Engineer: The target is a MerR-family transcriptional regulator from Liquorilactobacillus satsumensis, possibly one domain of it. Target sequence: MYTIQKVAEIVQLSPHTVRFYAKKGLFPRITRDQHNVRLFSNKDLEYVEIVKALRTTGMSLRDIKKYIDLCEQGEATVEQRYQIMKAEVDKSAAKLAESHRQHELLAEKLKYYQQARLKGEKQIMWAPQHRWTVFNED
The binder is a nanobody. Starting sequence: EVQLVESGGGVVQPGGSLRLSCVASRITISFLTNAWYRQTPGNQRDWLATIFSSGRQVYADSVKGRFTVSRDNAKNTVYLQMNSLRPEDTALYYCRDILLGYWGQGTLVTVSS

The predicted pose of the binder on its target:
Amino acid sequence: MYTIQKVAEIVQLSPHTVRFYAKKGLFPRITRDQHNVRLFSNKDLEYVEIVKALRTTGMSLRDIKKYIDLCEQGEATVEQRYQIMKAEVDKSAAKLAESHRQHELLAEKLKYYQQARLKGEKQIMWAPQHRWTVFNED
Amino acid sequence: EVQLVESGGGVVQPGGSLRLSCVASRITISFLTNAWYRQTPGNQRDWLATIFSSGRQVYADSVKGRFTVSRDNAKNTVYLQMNSLRPEDTALYYCRDILLGYWGQGTLVTVSS
Repeated sequence: MYTIQKVAEIVQLSPHTVRFYAKKGLFPRITRDQHNVRLFSNKDLEYVEIVKALRTTGMSLRDIKKYIDLCEQGEATVEQRYQIMKAEVDKSAAKLAESHRQHELLAEKLKYYQQARLKGEKQIMWAPQHRWTVFNED
Repeated sequence: EVQLVESGGGVVQPGGSLRLSCVASRITISFLTNAWYRQTPGNQRDWLATIFSSGRQVYADSVKGRFTVSRDNAKNTVYLQMNSLRPEDTALYYCRDILLGYWGQGTLVTVSS
């Protein structure tokens, strides 16, 4: 059995974060000792690691709790759990597409300056087809 | 699809050593939390050891000090080094990925004279 401090050390989260997740009901199987101290089993550590991983994807605590509650209900909820993960995959795909577009913008600006360096050009306003450059002097 | 393949099982004398391997495919094992389990006939799978994504390790009391879990990211492999083996360590040994929930097929370890 592990205390919050030990759990935080093992999974590399702050003790505050582990306590916050516990207060949100994300660990329905944890127990308390005679001094009301939260105790995590080895199986509870798996849930902490799963919650940590899902948080890195941007999944909300509300949706993570819904997912865990469905897991606790067993195989009858597999379809509901699938729908939750499908929605998160769709959100992640949208974020990836946006990041790709942002990278492409920066990559094109870099190519412009690479050409300007090679040709001895020193000013962004040199490119007359970029009409906004006259008004965006920042 | 993700696959975990255990190997390294076999027959060994009491007091001997074995190293089990679990090779992951289609996923990078260094970002995963992996655990080793074992099973004897008629019983549920018993947890033995976990190596977390942090690299930290936890062990069941029955194997602490005798078994060591480790990971080699270059080979995409998790290991279980088993020392001072006893007849009661005879079992089918499984590798599991905790985050994705996949199990390997198992590798048999027999400890007998």
Where do they meet?

Analyst: Mostly on the target's helices, at Ile10, Val11, Asn42, Leu45, Glu46, Glu49, Ile50 and Ala53, with Tyr2 and Gln12 on loops. It is a greasy surface edged with acids. In the binder's CDR2, Phe52 covers Ile10, Val11, Leu45 and Glu49, Ser53 hydrogen-bonds to Glu49, Ser54 bonds to Ile10's backbone, Arg56 pairs with Glu9, and Val58 rests on Tyr2. In CDR1, Thr33 bonds to Glu49. In CDR3, Arg96 pairs with Glu46, Ile98 touches Glu46, and Leu99 covers Glu49, Ile50 and Ala53. From the framework, Tyr37 bonds to Glu46 and Trp47 sits on Asn42. Numbers simply count along each chain. Every structure here, and every change in binding, is a computed prediction, not a measurement.

Engineer: Step 1 is F52W + V58I + L99Q: a larger aromatic and a longer aliphatic in CDR2, and a polar side chain in CDR3. What happens?

Analyst: Predicted affinity falls sharply, so the parent sequence stays as it is. The model finds no dependable placement for this variant, so its contacts can't be read. Polar Gln99 facing Ile50 and Ala53 may contribute, but the three substitutions can't be separated.

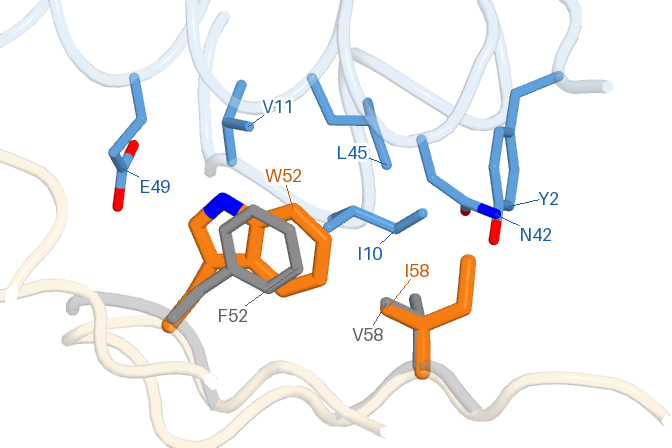
F52W and V58I laid onto the earlier pose, with old side chains gray, new ones orange, and target residues Tyr2, Ile10, Val11, Asn42, Leu45 and Glu49 blue. These views use one predicted model apiece and draw its polar contacts as dashes; the text goes by what most predictions agree on, which may be fewer bonds.

Engineer: Step 2 is I29V + R56G + L99W. Ile29, in CDR1, has no steady contact; Arg56 holds Glu9; Leu99 lies on the helix.

Analyst: Predicted binding is stronger, and all three substitutions enter the parent sequence. Trp99 now covers Ile50, Ala53 and Leu54, while Ser54 also reaches Val11. The cost is the Arg56 salt bridge, since Gly56 only grazes Ile10, and Tyr37's bond to Glu46. A broad aromatic on a greasy patch is a plausible reason, though the trio isn't separated here.

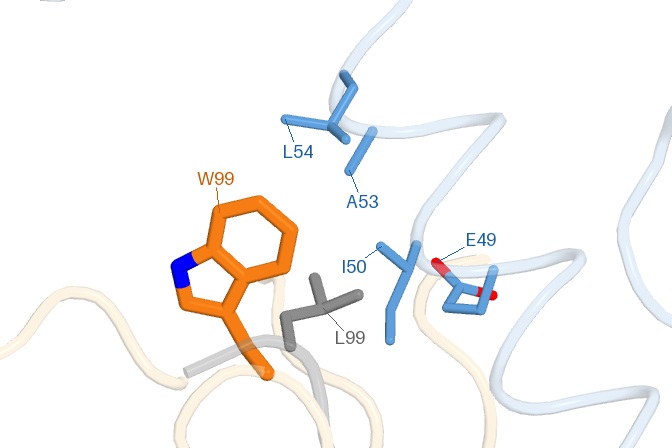
L99W, with target residues Glu49, Ile50, Ala53 and Leu54.

Engineer: Step 3 is W99G alone, which takes the side chain away from that patch.

Analyst: It is predicted to be severely damaging, and the parent sequence keeps Trp99. No reliable pose emerges. Glycine has no side chain to cover Ile50, Ala53 and Leu54, which probably explains the fall.

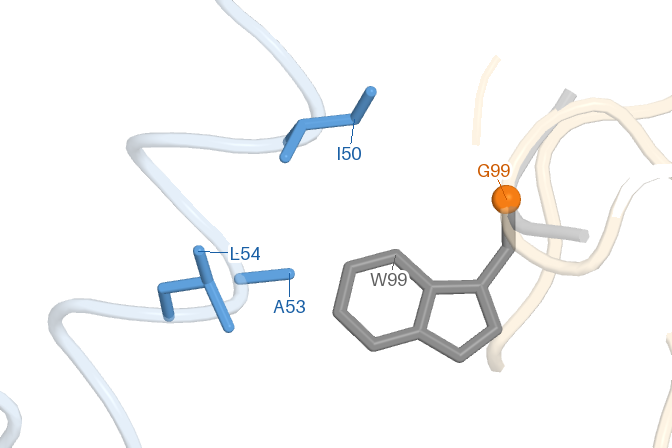
W99G, with target residues Ile50, Ala53 and Leu54.

Engineer: Step 4 is T28S + F52L + W99L. Thr28, in CDR1, has no steady contact; the other two swap aromatics for leucine.

Analyst: Predicted affinity is far lower, and none of the three is kept. Leu52 holds Ile10 and Glu49 but loses Val11 and Leu45. Leu99 touches Glu49, Ile50 and Ala53 but no longer Leu54. Ser53 gains a hydrogen bond to Lys52, which doesn't make up for it. Less aromatic surface is the likely problem, with the shares of 52 and 99 unresolved.

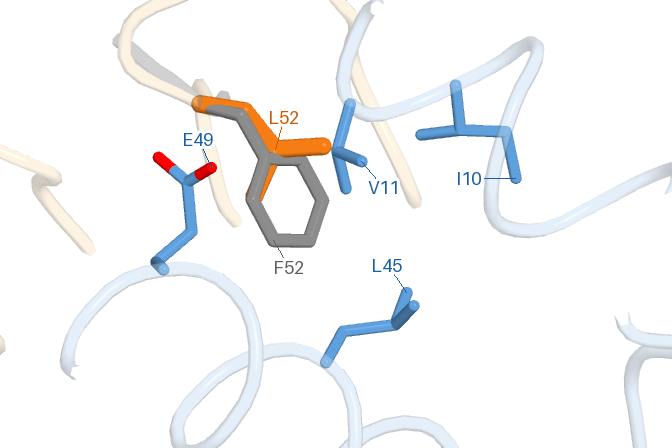
F52L, with target residues Ile10, Val11, Leu45 and Glu49.

Engineer: Step 5 is F52E + I98F: an acid in CDR2 and an aromatic beside Glu46 in CDR3.

Analyst: Predicted binding is much weaker, and the parent sequence is unchanged. The pose is again unreliable. Glu52 would put a negative charge among greasy residues and near the target's Glu49, a likely mismatch, but I98F could also contribute.

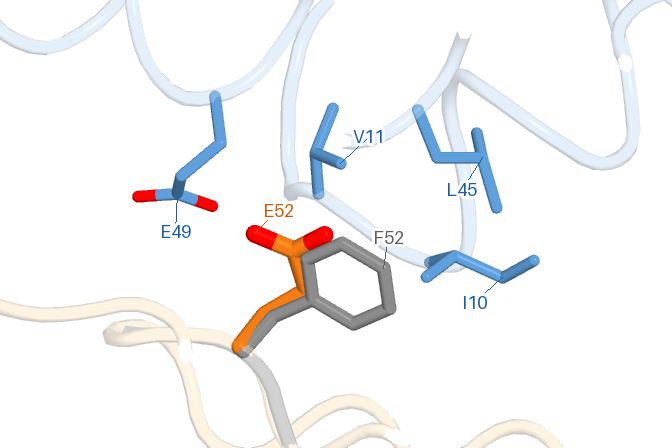
F52E laid onto the earlier pose, with target residues Ile10, Val11, Leu45 and Glu49.

Engineer: Step 6 is F52W by itself. Does a bigger aromatic suit that spot?

Analyst: Predicted affinity falls, plainly but not drastically, so Phe52 stays. Trp52 keeps Ile10, Leu45 and Glu49, and trades Val11 for Glu46. Nearby, Val58 loses Leu45. The larger ring system probably fits this spot less neatly.

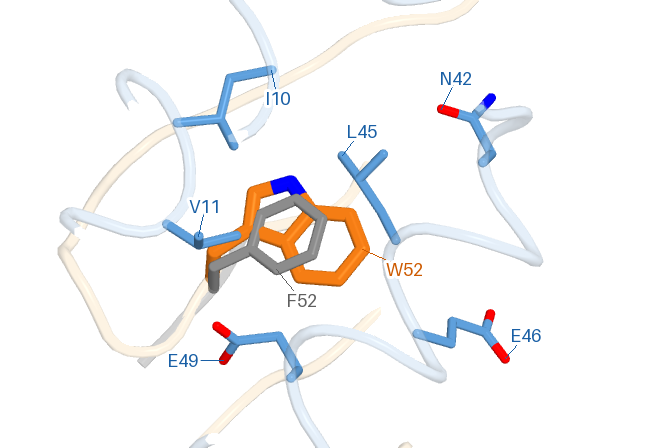
F52W, with target residues Ile10, Val11, Asn42, Leu45, Glu46 and Glu49.

Engineer: Step 7 is F52L + V58I + Y59L, all in CDR2. Val58 now rests on Tyr2, Ile10 and Leu45, while Tyr59 only skims Tyr2.

Analyst: Together they are predicted to be damaging, and the parent sequence stands. Leu52 again gives up Val11 and Leu45. Ile58 touches Asn42 and Leu45 but not Tyr2 or Ile10, and Leu59 has no steady contact. Ser53 again gains a bond to Lys52. The smaller, non-aromatic Leu52 is one candidate cause, but the step doesn't isolate it.

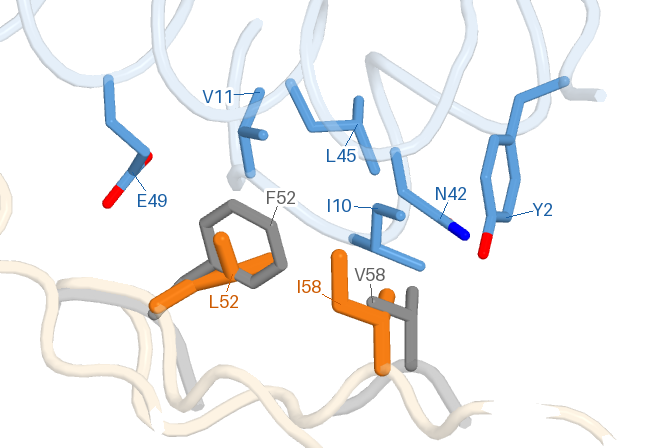
F52L and V58I, with target residues Tyr2, Ile10, Val11, Asn42, Leu45 and Glu49.

Engineer: Step 8 is I98V, one carbon shorter, in CDR3.

Analyst: It is predicted to be tolerated, with affinity about the same, and Ile98 remains. Both side chains rest on Glu46; they are similar aliphatics, so little changes.

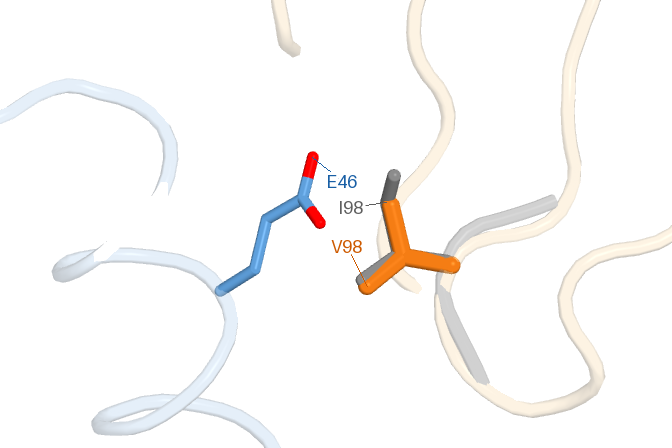
I98V, with target residue Glu46.

Engineer: Step 9 is V58I alone, one carbon longer.

Analyst: It is predicted to be advantageous, and Ile58 joins the parent sequence. It keeps Val58's contacts with Tyr2, Ile10 and Leu45 and adds Asn42. The slightly larger aliphatic side chain probably fills the space better.

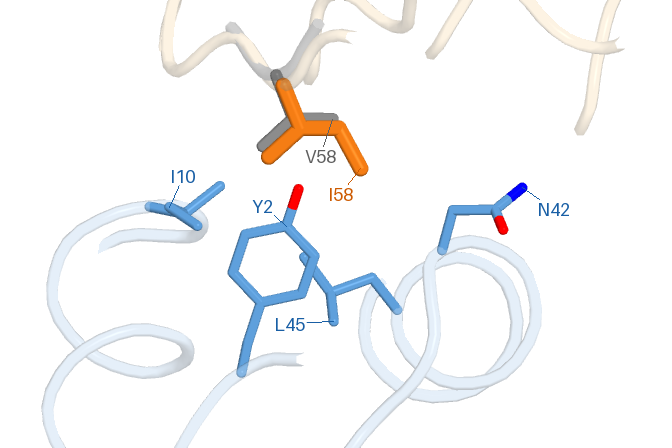
V58I, with target residues Tyr2, Ile10, Asn42 and Leu45.

Engineer: Step 10 is Y59M, at the CDR2 residue that skims Tyr2.

Analyst: Predicted affinity is essentially unchanged, and Tyr59 stays. Met59 grazes Tyr2 just as lightly, so there is little contact to gain or lose.

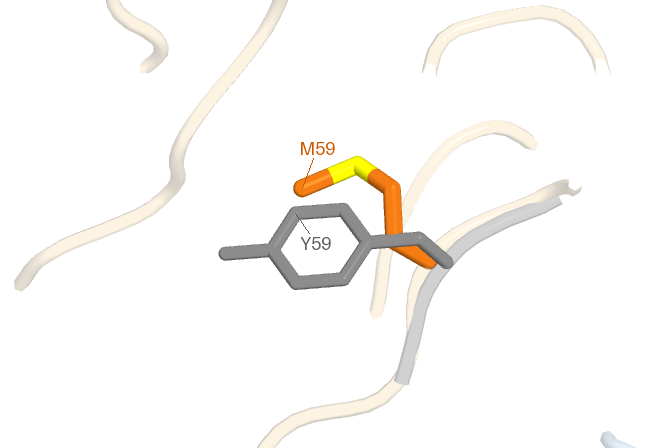
Y59M, where no target residue is close enough to be drawn.

Engineer: Step 11 is Q57I, a polar-to-greasy swap in CDR2.

Analyst: Predicted binding is neither stronger nor weaker, and Gln57 stays for now. Neither side chain has a steady target contact, which fits the flat result.

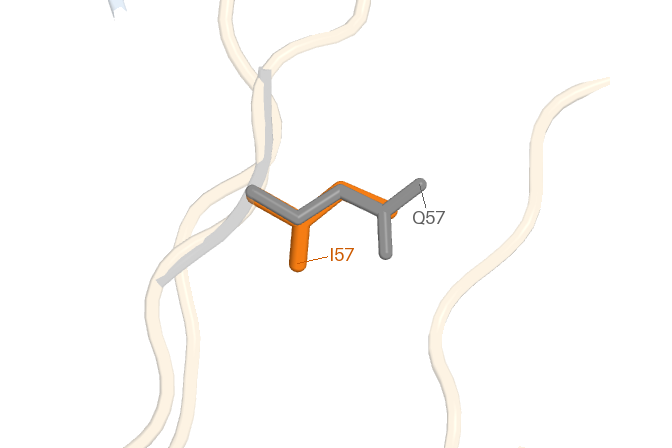
Q57I, where no target residue is close enough to be drawn.

Engineer: Step 12 is S53Y + G56S + I98A: a bulky ring in place of a small serine, a new hydroxyl, and a trimmed CDR3 side chain.

Analyst: Predicted affinity is lower, and none is carried forward. Tyr53 keeps its backbone hydrogen bond to Glu49 but loses the side-chain one. Ser56 gains contact with Ile10 and a bond to its backbone, Ala98 still touches Glu46, and Arg96 pairs with Glu46. Against that, Ser54 loses Val11 and Ile58 loses Leu45. Tyr53's bulk may disturb its neighbors, but the blame can't be assigned.

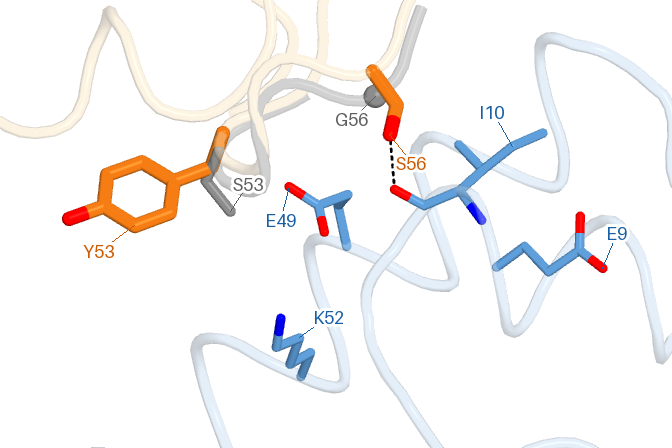
S53Y and G56S, with target residues Glu9, Ile10, Glu49 and Lys52.

Engineer: Step 13 is T33R + Q57I. Thr33, in CDR1, bonds to Glu49.

Analyst: Predicted affinity rises, and both substitutions enter the parent sequence. Arg33 swaps the hydrogen bond for a salt bridge to Glu49, and Arg96 pairs with Glu46. Since Q57I alone changes nothing on this same parent, the gain points to Arg33, whose positive charge suits an acidic partner.

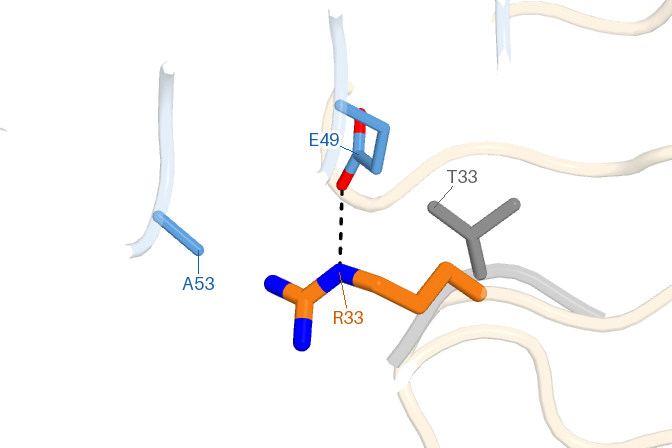
T33R, with target residues Glu49 and Ala53.

Engineer: Step 14 is W99F, a smaller aromatic in CDR3.

Analyst: Predicted affinity holds level, and Trp99 stays. Phe99 covers the same Ile50, Ala53 and Leu54, so either aromatic seems to serve.

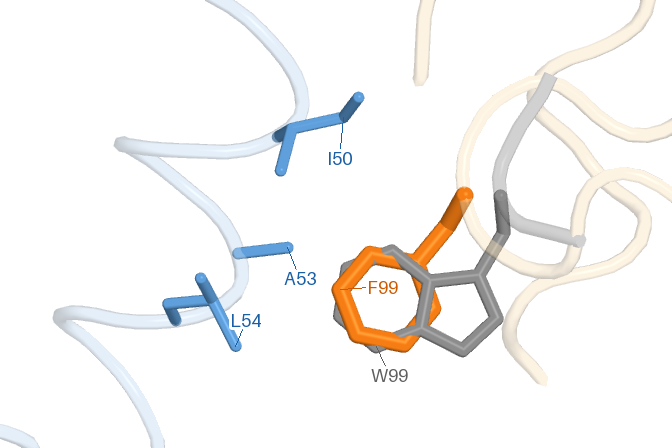
W99F, with target residues Ile50, Ala53 and Leu54.

Engineer: Step 15 is I58Y + W99I: an aromatic enters CDR2 as one leaves CDR3.

Analyst: Predicted binding is far weaker, so both are dropped. Tyr58 loses Asn42 and Leu45, and Ile99 loses Leu54 while regaining Glu49. Phe52 and Ser54 let go of Val11, though Ser53 picks it up. Arg33 now lies near the target's Lys52, a like charge. Tyr37's regained bond to Glu46 doesn't compensate. Poorer greasy coverage is a reasonable inference, but not one that separates the pair.

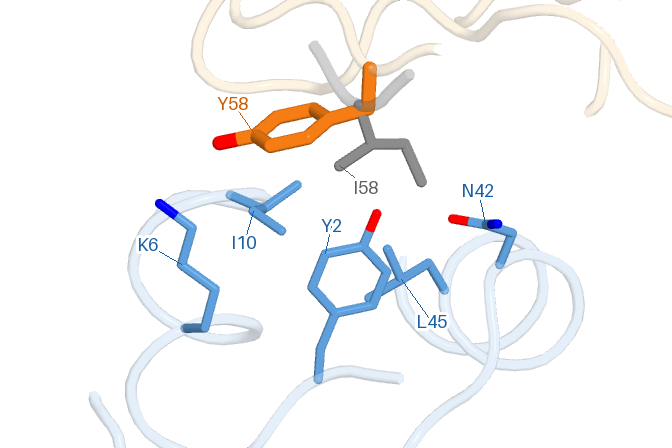
I58Y, with target residues Tyr2, Lys6, Ile10, Asn42 and Leu45.

Engineer: Step 16 is R33K + F52P + R96N, touching all three CDRs.

Analyst: The trio is predicted to be severely damaging, and the parent sequence is unchanged. No trustworthy pose appears. Pro52 lacks an aromatic ring and Asn96 lacks the charge that pairs with Glu46; either could matter. Lys33 keeps its charge, but its own effect is unknown.

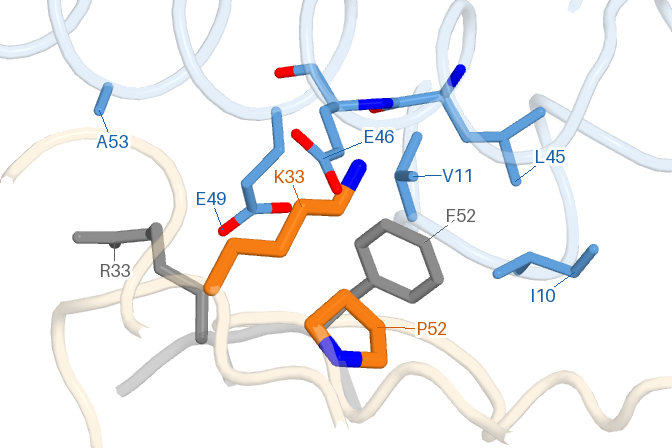
R33K and F52P laid onto the earlier pose, with target residues Ile10, Val11, Leu45, Glu46, Glu49 and Ala53.

Engineer: Step 17 is R33T + F52I + I58V. Two of these restore starting residues.

Analyst: Predicted affinity drops steeply, and all three are rejected. The pose is not dependable, so the contacts can't explain it. Losing Arg33's charge and Phe52's ring are both plausible causes, with no way to divide them.

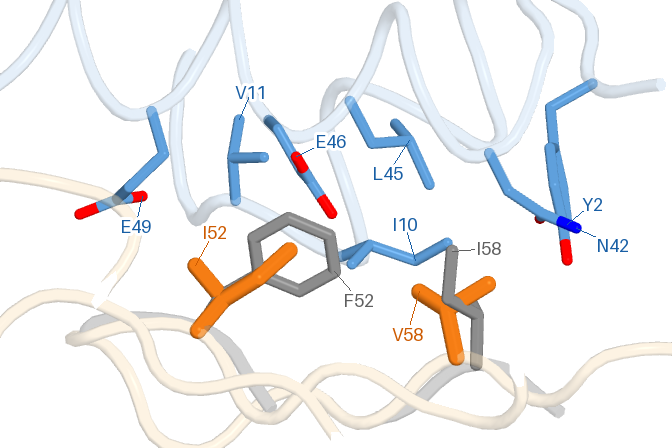
F52I and I58V, with target residues Tyr2, Ile10, Val11, Asn42, Leu45, Glu46 and Glu49.

Engineer: Step 18 is I58W alone, a large aromatic where the isoleucine sits.

Analyst: It is predicted to be highly damaging, and Ile58 stays. Trp58 hydrogen-bonds to Tyr2 and touches Lys6 and Ile10, but gives up Asn42 and Leu45. Tyr37 regains its bond to Glu46, to no net benefit. The side chain is probably too large for this spot.

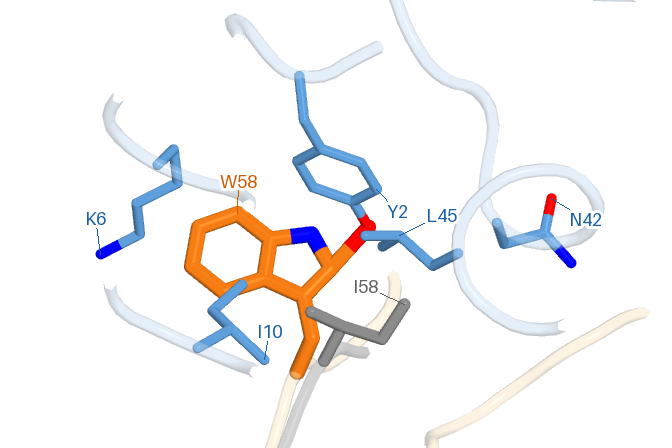
I58W, with target residues Tyr2, Lys6, Ile10, Asn42 and Leu45.

Engineer: Which sequence is best overall, and what does this target want?

Analyst: The best is the parent sequence from step 13, carrying I29V, T33R, R56G, Q57I, V58I and L99W. Its predicted affinity is far higher than the starting design's. Final sequence: EVQLVESGGGVVQPGGSLRLSCVASRITVSFLRNAWYRQTPGNQRDWLATIFSSGGIIYADSVKGRFTVSRDNAKNTVYLQMNSLRPEDTALYYCRDIWLGYWGQGTLVTVSS

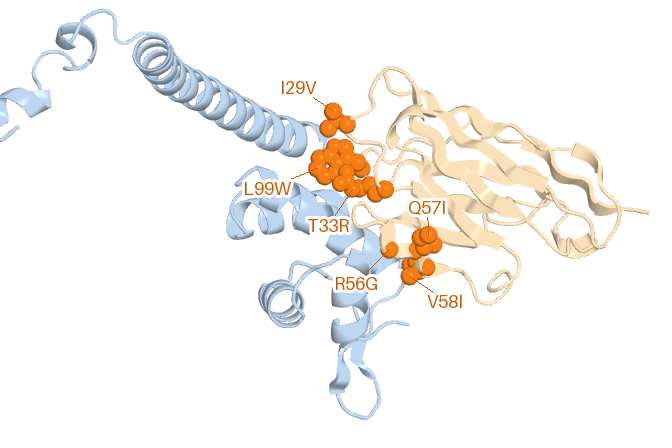
The whole final complex, target pale blue and binder pale orange, with the side chains that differ from the start as orange spheres.

Analyst: The predictions favor greasy side chains of the right size, ringed by a few charges. Position 52 wants phenylalanine: tryptophan alone is worse, and every set containing leucine, isoleucine, proline or glutamate falls too, though those sets are mixed. Position 58 wants isoleucine, a little better than valine; tryptophan is far too much, and tyrosine fails in company. Position 99 wants an aromatic, tryptophan or phenylalanine. Glycine is ruinous there, and leucine and isoleucine fare badly in mixed sets.

For the acids, arginine at 33 suits Glu49, and arginine at 96 faces Glu46, though 96 is tested only within a group. Serines 53 and 54 are worth keeping for their bonds to Glu49 and Ile10's backbone, with the caution that S53Y is never tried alone. Position 98 accepts isoleucine or valine. Positions 57 and 59 carry little of the interface, so they are freer to vary. Above all, the predictions advise against stripping the aromatics at 52 and 99, or crowding position 58.